Varying a nanobody against a bacterial DUF1844 protein

The target is a bacterial DUF1844 domain-containing protein: MSSGDEKRGETFVMRGEARSASEESISFSTFIVGLGTAVLIHLGGAPNPETGQTEKDLPLARQNLDLLSMLRAKTRGNLTAEEEKLFDGLLADLRLRYVEATKR

The starting nanobody, numbered sequentially along its chain, is: EVQLLESGGGEVQPGGSLRLSCAASGFTFSSYAMSWYRQAPGKQREWVSTINSGGRTYYAESVKGRFTISRDNAKNTLYLQMSSLRAEDTAVYYCATIVLLERGGRFSIGYYWGQGTLVTVKP

The two are predicted to dock like this:
Amino acid sequence: MSSGDEKRGETFVMRGEARSASEESISFSTFIVGLGTAVLIHLGGAPNPETGQTEKDLPLARQNLDLLSMLRAKTRGNLTAEEEKLFDGLLADLRLRYVEATKR
Amino acid sequence: EVQLLESGGGEVQPGGSLRLSCAASGFTFSSYAMSWYRQAPGKQREWVSTINSGGRTYYAESVKGRFTISRDNAKNTLYLQMSSLRAEDTAVYYCATIVLLERGGRFSIGYYWGQGTLVTVKP
């Protein structure tokens, strides 16, 4: 949440360099792991890269976990077998960590 | 096994420059954000900079304008170009990442960092 908060155009880059789609594109798996990283951070499992501090924010962790769960439902029937395995595995891991974090 | 190996540290005069490297292995490097942290003796580890998988960069206020993070996905290497170095930049510098791994059919997301490289800015 540091100096980047006012750069809301950063959520989608308008510079016009789709980096030429032929060289590199983000995979669905990379995208989902990125969202899962936010959950891990808010569960206190890793430092926030913008502040360097490890802190729990369980309401926010739950909110982001619920978002991932909604995405899992919305993508039903549209994922490769590898993507399904990864998404289900990530969700299982994060849900377990969420339960563990609520015990403290 | 995720391995991160930092190099390029050393002694430098105030105002000098150094470039740190972090060789990464054991995961698909291009798919993950990569970060630099530092820890001065007796201090808490401090975040320095992050570059995400799409190349967007973020910096701690204390290093903005002086440090530049970059990555070379073909070489699985993260860099930190440091310039205008000051005594307060003296620290062990670590690269770090958060990676989803599969082992034995089970997935686990984890935080990993290397053993670090020492940067000393002489008084």

Every structure and binding outcome here is predicted by computer, and none has been measured.

The first mutant, Y32L/L100F, is predicted to bind more weakly than the start, which remains the incumbent, the best design so far. In the starting nanobody, Y32 of CDR1 rests against target V33, while L100 of CDR3 fits among target V33, L86 and L90. The mutant cannot be placed with confidence. Losing one ring may leave a gap on this hydrophobic patch, or adding the other may crowd it, but the pair does not tell us which.

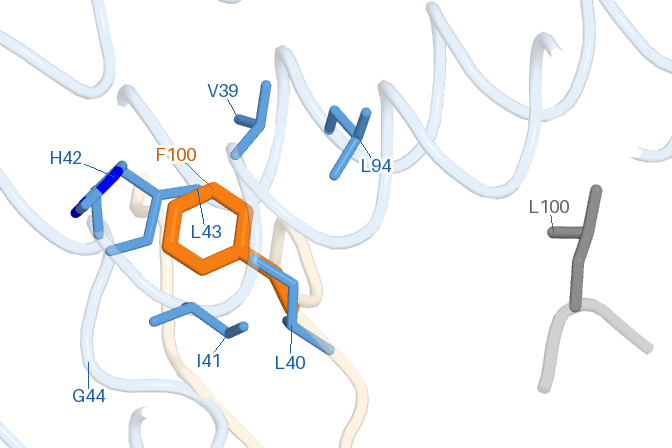
L100F, laid onto the earlier pose near target L40, L43 and L94, with the old side chain gray, the new one orange and target residues blue. Here and below, any dashes link polar atoms that lie close in one sampled model; the text follows the consensus of the predictions, so the two can differ.

With E102S, computed binding goes down sharply. E102, in CDR3, forms a salt bridge with K85 on a target helix. Serine is uncharged and much shorter, so it cannot replace that pairing, and the model finds no convincing pose. The bridge may help hold this part of the loop in place.

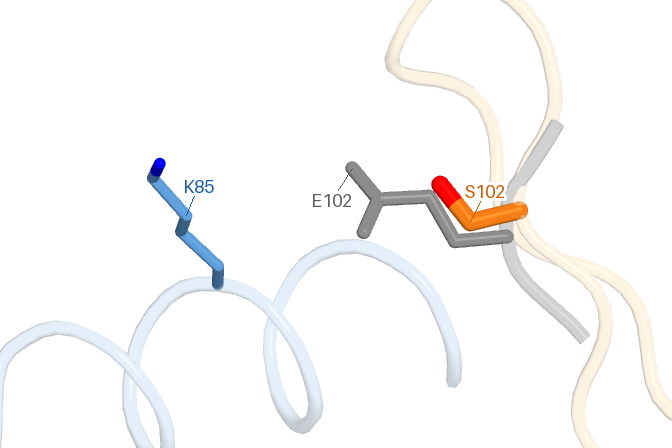
E102S, shown with target K85.

I109L is predicted to bind more tightly and becomes the incumbent. The isoleucine in CDR3 lies against target L40 and L90 and makes backbone hydrogen bonds to target D93 and R97. Leucine keeps all of this and also reaches target G36. The two side chains are the same size, but leucine branches farther from the backbone, which may let it fill the hollow that a glycine leaves on a helix.

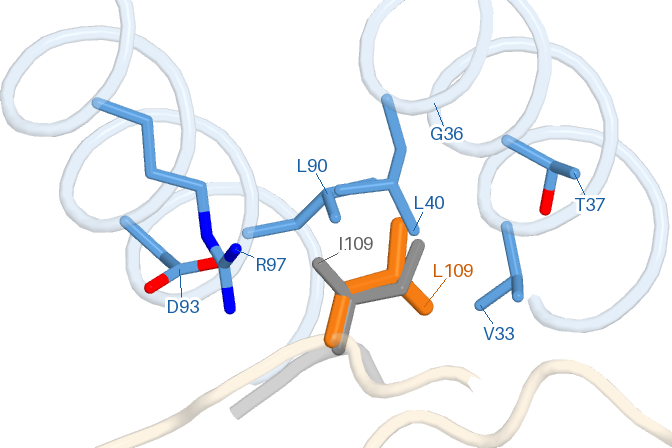
I109L among target G36, L40, L90, D93 and R97.

The CDR2 pair G54K/Y58E underperforms badly in silico. In the incumbent, G54 only grazes target E23, and Y58 has no lasting partner. The new lysine just brushes target E10 and E24, while the glutamate forms a salt bridge with target R15 but also sits near the like charge of target E17. The nanobody shifts, and its L100 loses contact with target L90. Repulsion and lost packing could outweigh the new bridge, though neither edit can be blamed alone.

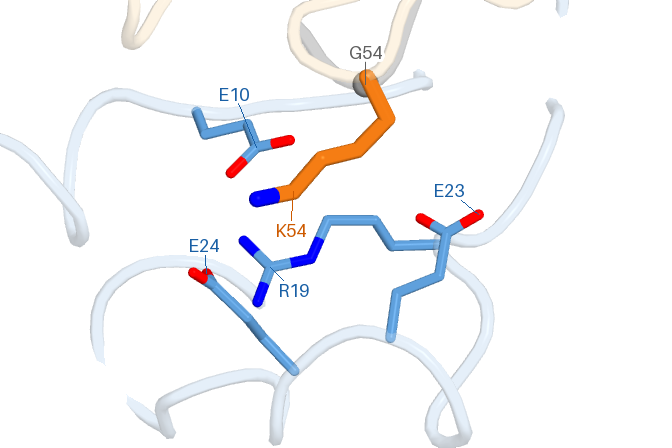
G54K near target E10, E23 and E24, with the old binder laid onto the new pose.

I98L is predicted to impair binding severely. I98, near the beginning of CDR3, sits against target T37 and A46, and with leucine there the nanobody has no reliable placement. This is the same swap that helps at position 109. Here the surroundings may need a branch close to the backbone, so even an exchange of isomers need not be mild.

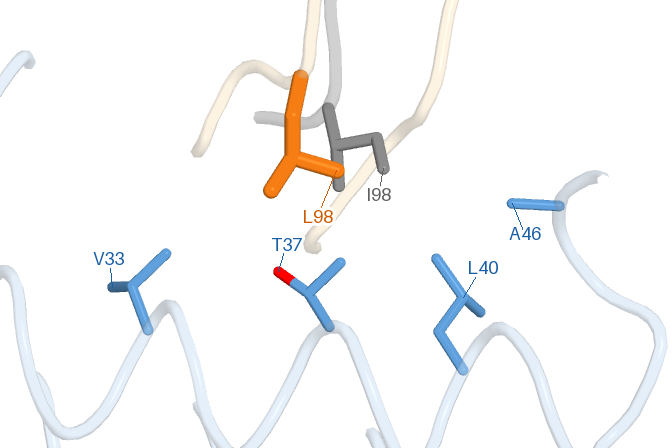
I98L with target V33, T37, L40 and A46.

S108G makes the nanobody less likely to bind, by the model. The CDR3 serine hydrogen bonds to target R97, whereas glycine only skims target D93 in a shifted pose. The missing bond is a plausible cause, and glycine's flexibility may also loosen the loop.

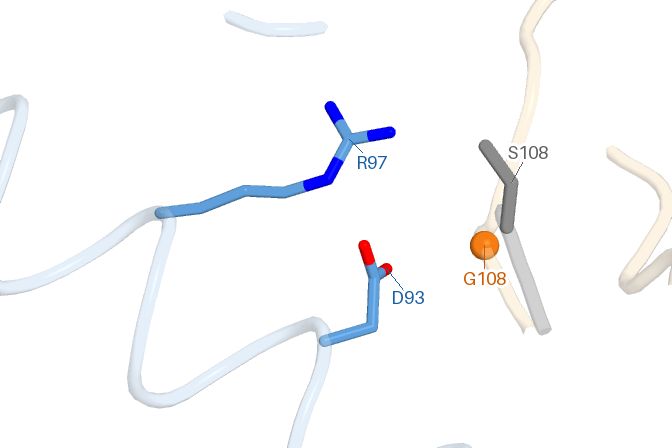
S108G beside target D93 and R97.

S53R leaves computed binding about level, so the incumbent stays. This CDR2 serine makes only glancing contact with target E24, I26 and T30, and arginine does the same, although the pose moves. No salt bridge forms with target E24. Placing a positive charge near an acidic residue does not guarantee that they pair.

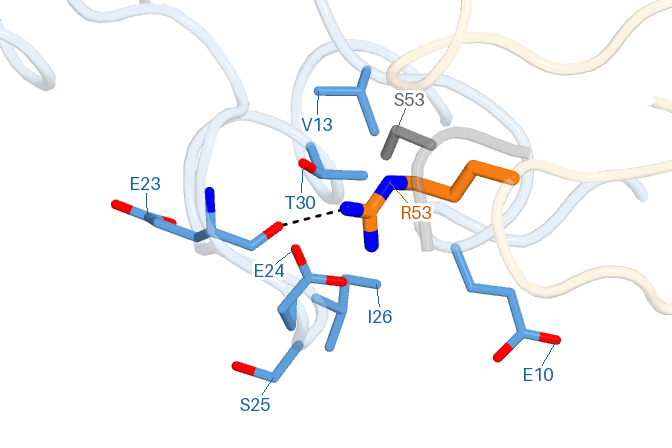
S53R near target E23, E24, I26 and T30.

The double mutant I98S/S108N is predicted to bind more weakly. Serine 98 still touches target T37 and adds a hydrogen bond to it, but gives up isoleucine's contact with target A46. Asparagine 108 leans on target D93, and the hydrogen bond to target R97 is gone. As the pose shifts, the nanobody's Y37 replaces its W47 against target P49, and its W113 meets target P47. These new contacts apparently do not repay the losses, and each edit's share is unknown.

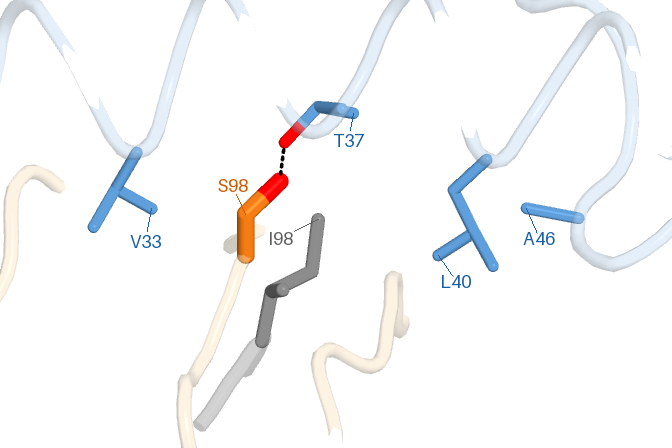
I98S with target V33, T37, L40 and A46.

Computed binding goes down steeply for G54R/I98L. The light touch of G54 on target E23 and the packing of I98 against target T37 and A46 give way to a complex too uncertain to read. I98L alone already has a similarly large effect, so this says little about arginine at 54, except that it offers no rescue.

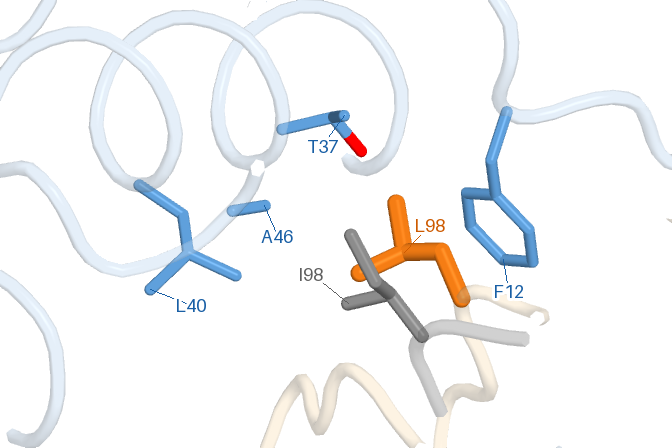
I98L in the double mutant, with target F12, T37, L40 and A46.

F107D is far less likely to bind, by the model. The CDR3 phenylalanine spreads across K85, L86 and G89 on a target helix, where the glycine leaves room for a flat ring. With aspartate, no dependable pose emerges. A short, charged side chain is costly to take out of water and probably cannot cover that surface, even with a lysine nearby.

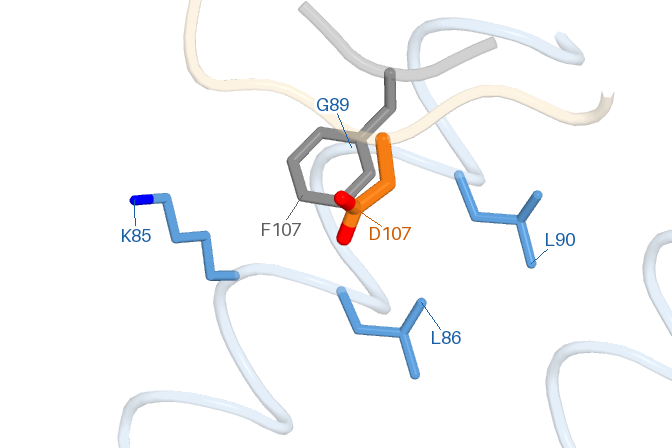
F107D beside target K85, L86, G89 and L90.

I98Q underperforms by a wide margin in silico. Where isoleucine fits against target T37 and A46, glutamine leaves the model unsure how the proteins meet. It is longer and polar, and like leucine and serine it lacks a branch next to the backbone. That fits the idea that this site selects for shape as well as hydrophobicity.

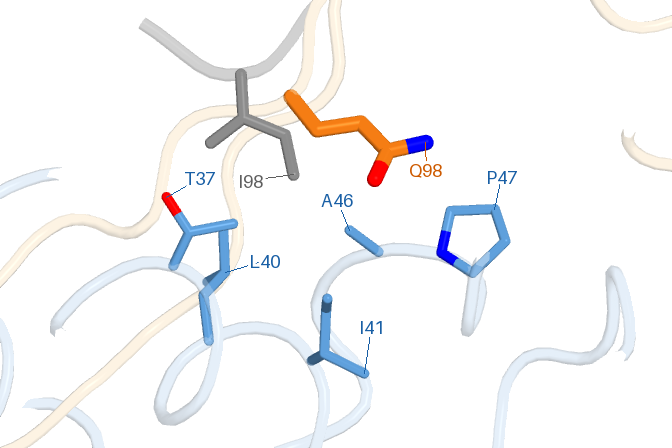
I98Q, laid onto the earlier pose near target T37, L40, A46 and P47.

F107Q is predicted to impair binding. Glutamine retains the ring's contacts with target L86 and G89 but loses the one with target K85. The pose shifts, and the nanobody's S108 gains a hydrogen bond to target D93. The cost is smaller than with aspartate, perhaps because a longer, neutral side chain can do part of the ring's packing.

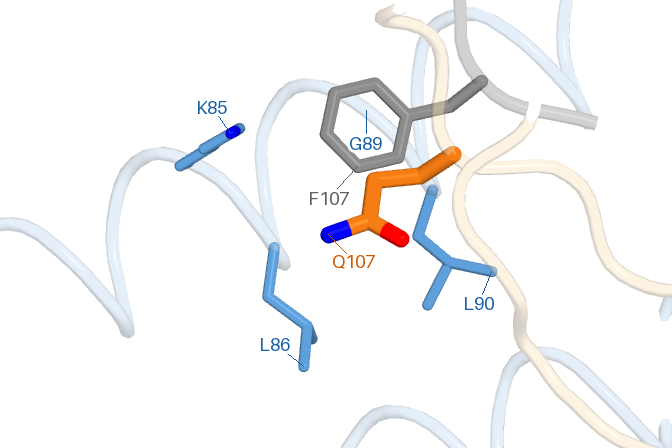
F107Q beside target K85, L86, G89 and L90.

E102I/F107L is predicted to bind much more weakly, and the model cannot settle on a pose. In the incumbent both positions engage target K85, E102 through its charge and F107 through a ring that also covers target L86 and G89. The mutant removes the charge and shrinks the hydrophobic cover at once. Losing the bridge might be enough, given E102S, so leucine at 107 cannot be judged separately.

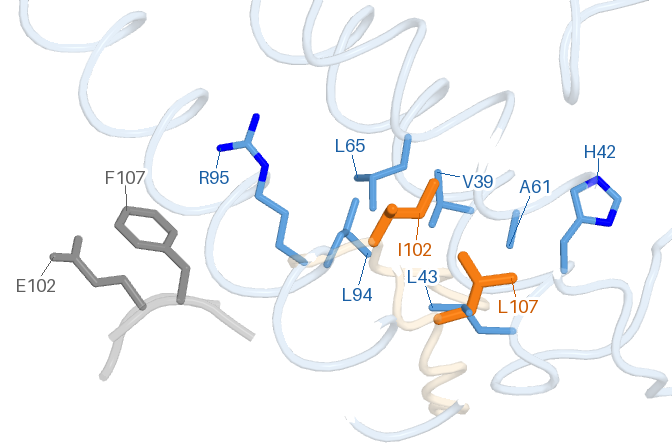
E102I and F107L, laid onto the earlier pose near target V39, H42, L43 and L94.

For G54F/Y111Q, computed binding goes far down. G54 hardly meets target E23, while Y111 of CDR3 lies on A46 and P47 in a target loop. The mutant has no trustworthy pose to compare. A bulky residue in place of glycine could strain CDR2, or a polar amide could suit the alanine and proline poorly, and the two effects cannot be separated here.

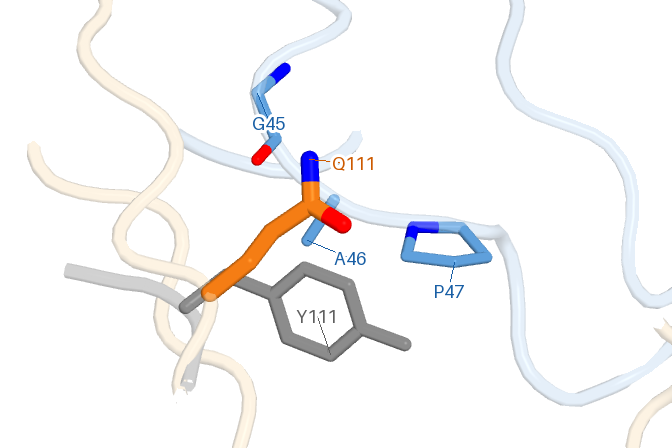
Y111Q, laid onto the earlier pose near target G45, A46 and P47.

Y111M outperforms the incumbent in silico and is carried forward alongside I109L. Methionine contacts target A46 and P47 just as tyrosine does, with a shift in the pose. The unchanged partners do not explain the gain, though a flexible, nonpolar chain may mould to this loop more easily than a rigid ring.

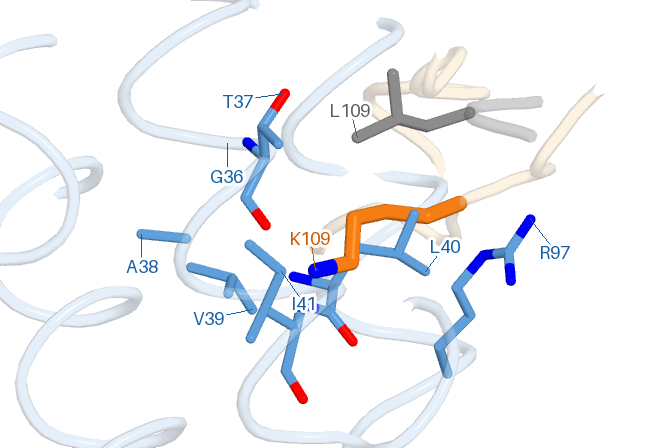
Y111M with target G45, A46 and P47.

Y58F/L101T is predicted to improve binding greatly, and both edits join the incumbent. Y58 in CDR2 has no stable contact, but phenylalanine, the same ring without the hydroxyl, settles against target E50. Position 101 in CDR3 has no regular partner as either leucine or threonine. The nanobody also moves: its S31 gains a hydrogen bond to target T30, and its framework W47 transfers its packing from target P49 to target E50 and T51. The new ring contact is the more visible change, but threonine could be reshaping CDR3 indirectly, so the credit belongs to the pair.

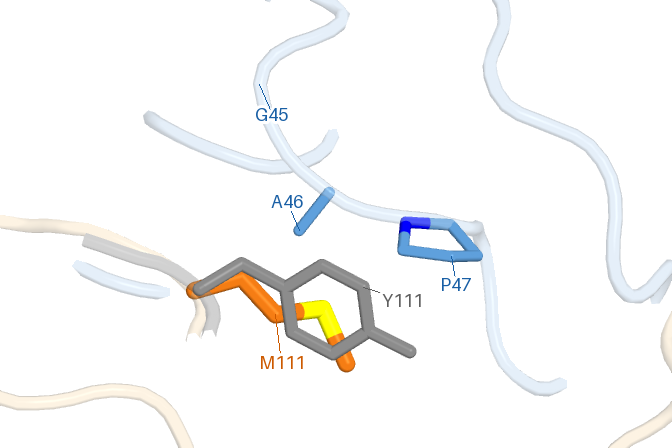

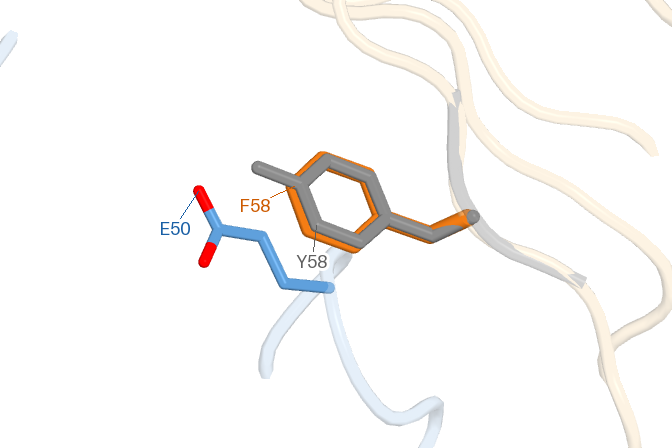

Y58F beside target E50, with the old binder laid onto the new pose.

With E102A, computed binding goes down, and the incumbent stands. The salt bridge to target K85 disappears, and alanine finds no lasting contact in its place. The drop is milder than for E102S, possibly because the rest of the interface now offers more support, but the different backgrounds prevent a direct comparison of alanine and serine.

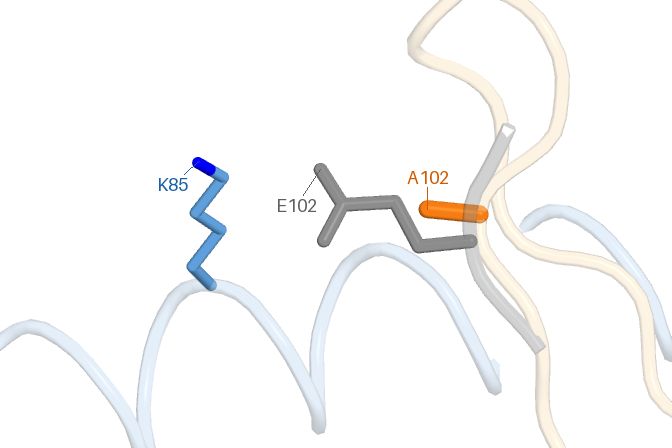
E102A, shown with target K85.

The best design overall carries Y58F/L101T/I109L/Y111M. It has a confidently modelled interface and is predicted to bind far more tightly than the start. Its sequence is: EVQLLESGGGEVQPGGSLRLSCAASGFTFSSYAMSWYRQAPGKQREWVSTINSGGRTFYAESVKGRFTISRDNAKNTLYLQMSSLRAEDTAVYYCATIVLTERGGRFSLGMYWGQGTLVTVKP

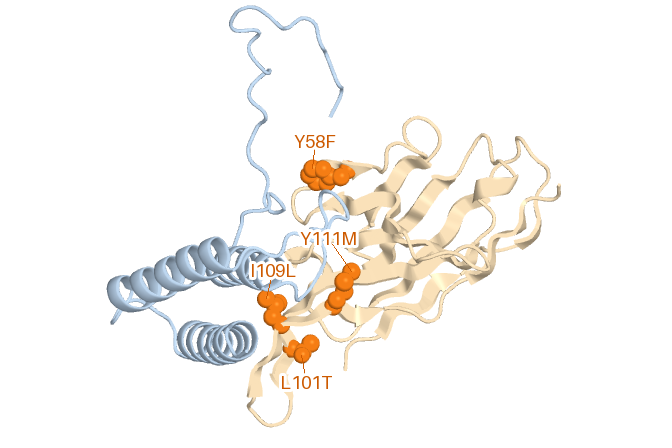
The whole final complex, with the target pale blue, the binder pale orange and the side chains that differ from the start as orange spheres.

Against this target, the predictions favor a CDR3 that lays well-fitted hydrophobic side chains across the helices. That means isoleucine at 98 against target T37, A46 and P49, phenylalanine at 107 over target K85, L86 and G89, and leucine at 109 among target G36, T37, L40 and L90. The nanobody's L100 and Y32 cover target V33, although they are only tested together. Polar contacts accompany this packing, with glutamate favored at 102 for target K85 and serine at 108 for target R97.

Along the target loop from P47 to G52, the predictions favor methionine at binder position 111 and phenylalanine at 58, the latter in company with threonine at 101. The nanobody's W47 and T50 add hydrogen bonds to the backbone of target P49. The changes the model disfavors are removing the charge at 102, replacing the serine at 108, putting polar or charged residues at 98, 107 or 109, and treating leucine and isoleucine as interchangeable. Larger side chains at the lightly engaged positions 53 and 54 bring no predicted gain in any mutant that carries them.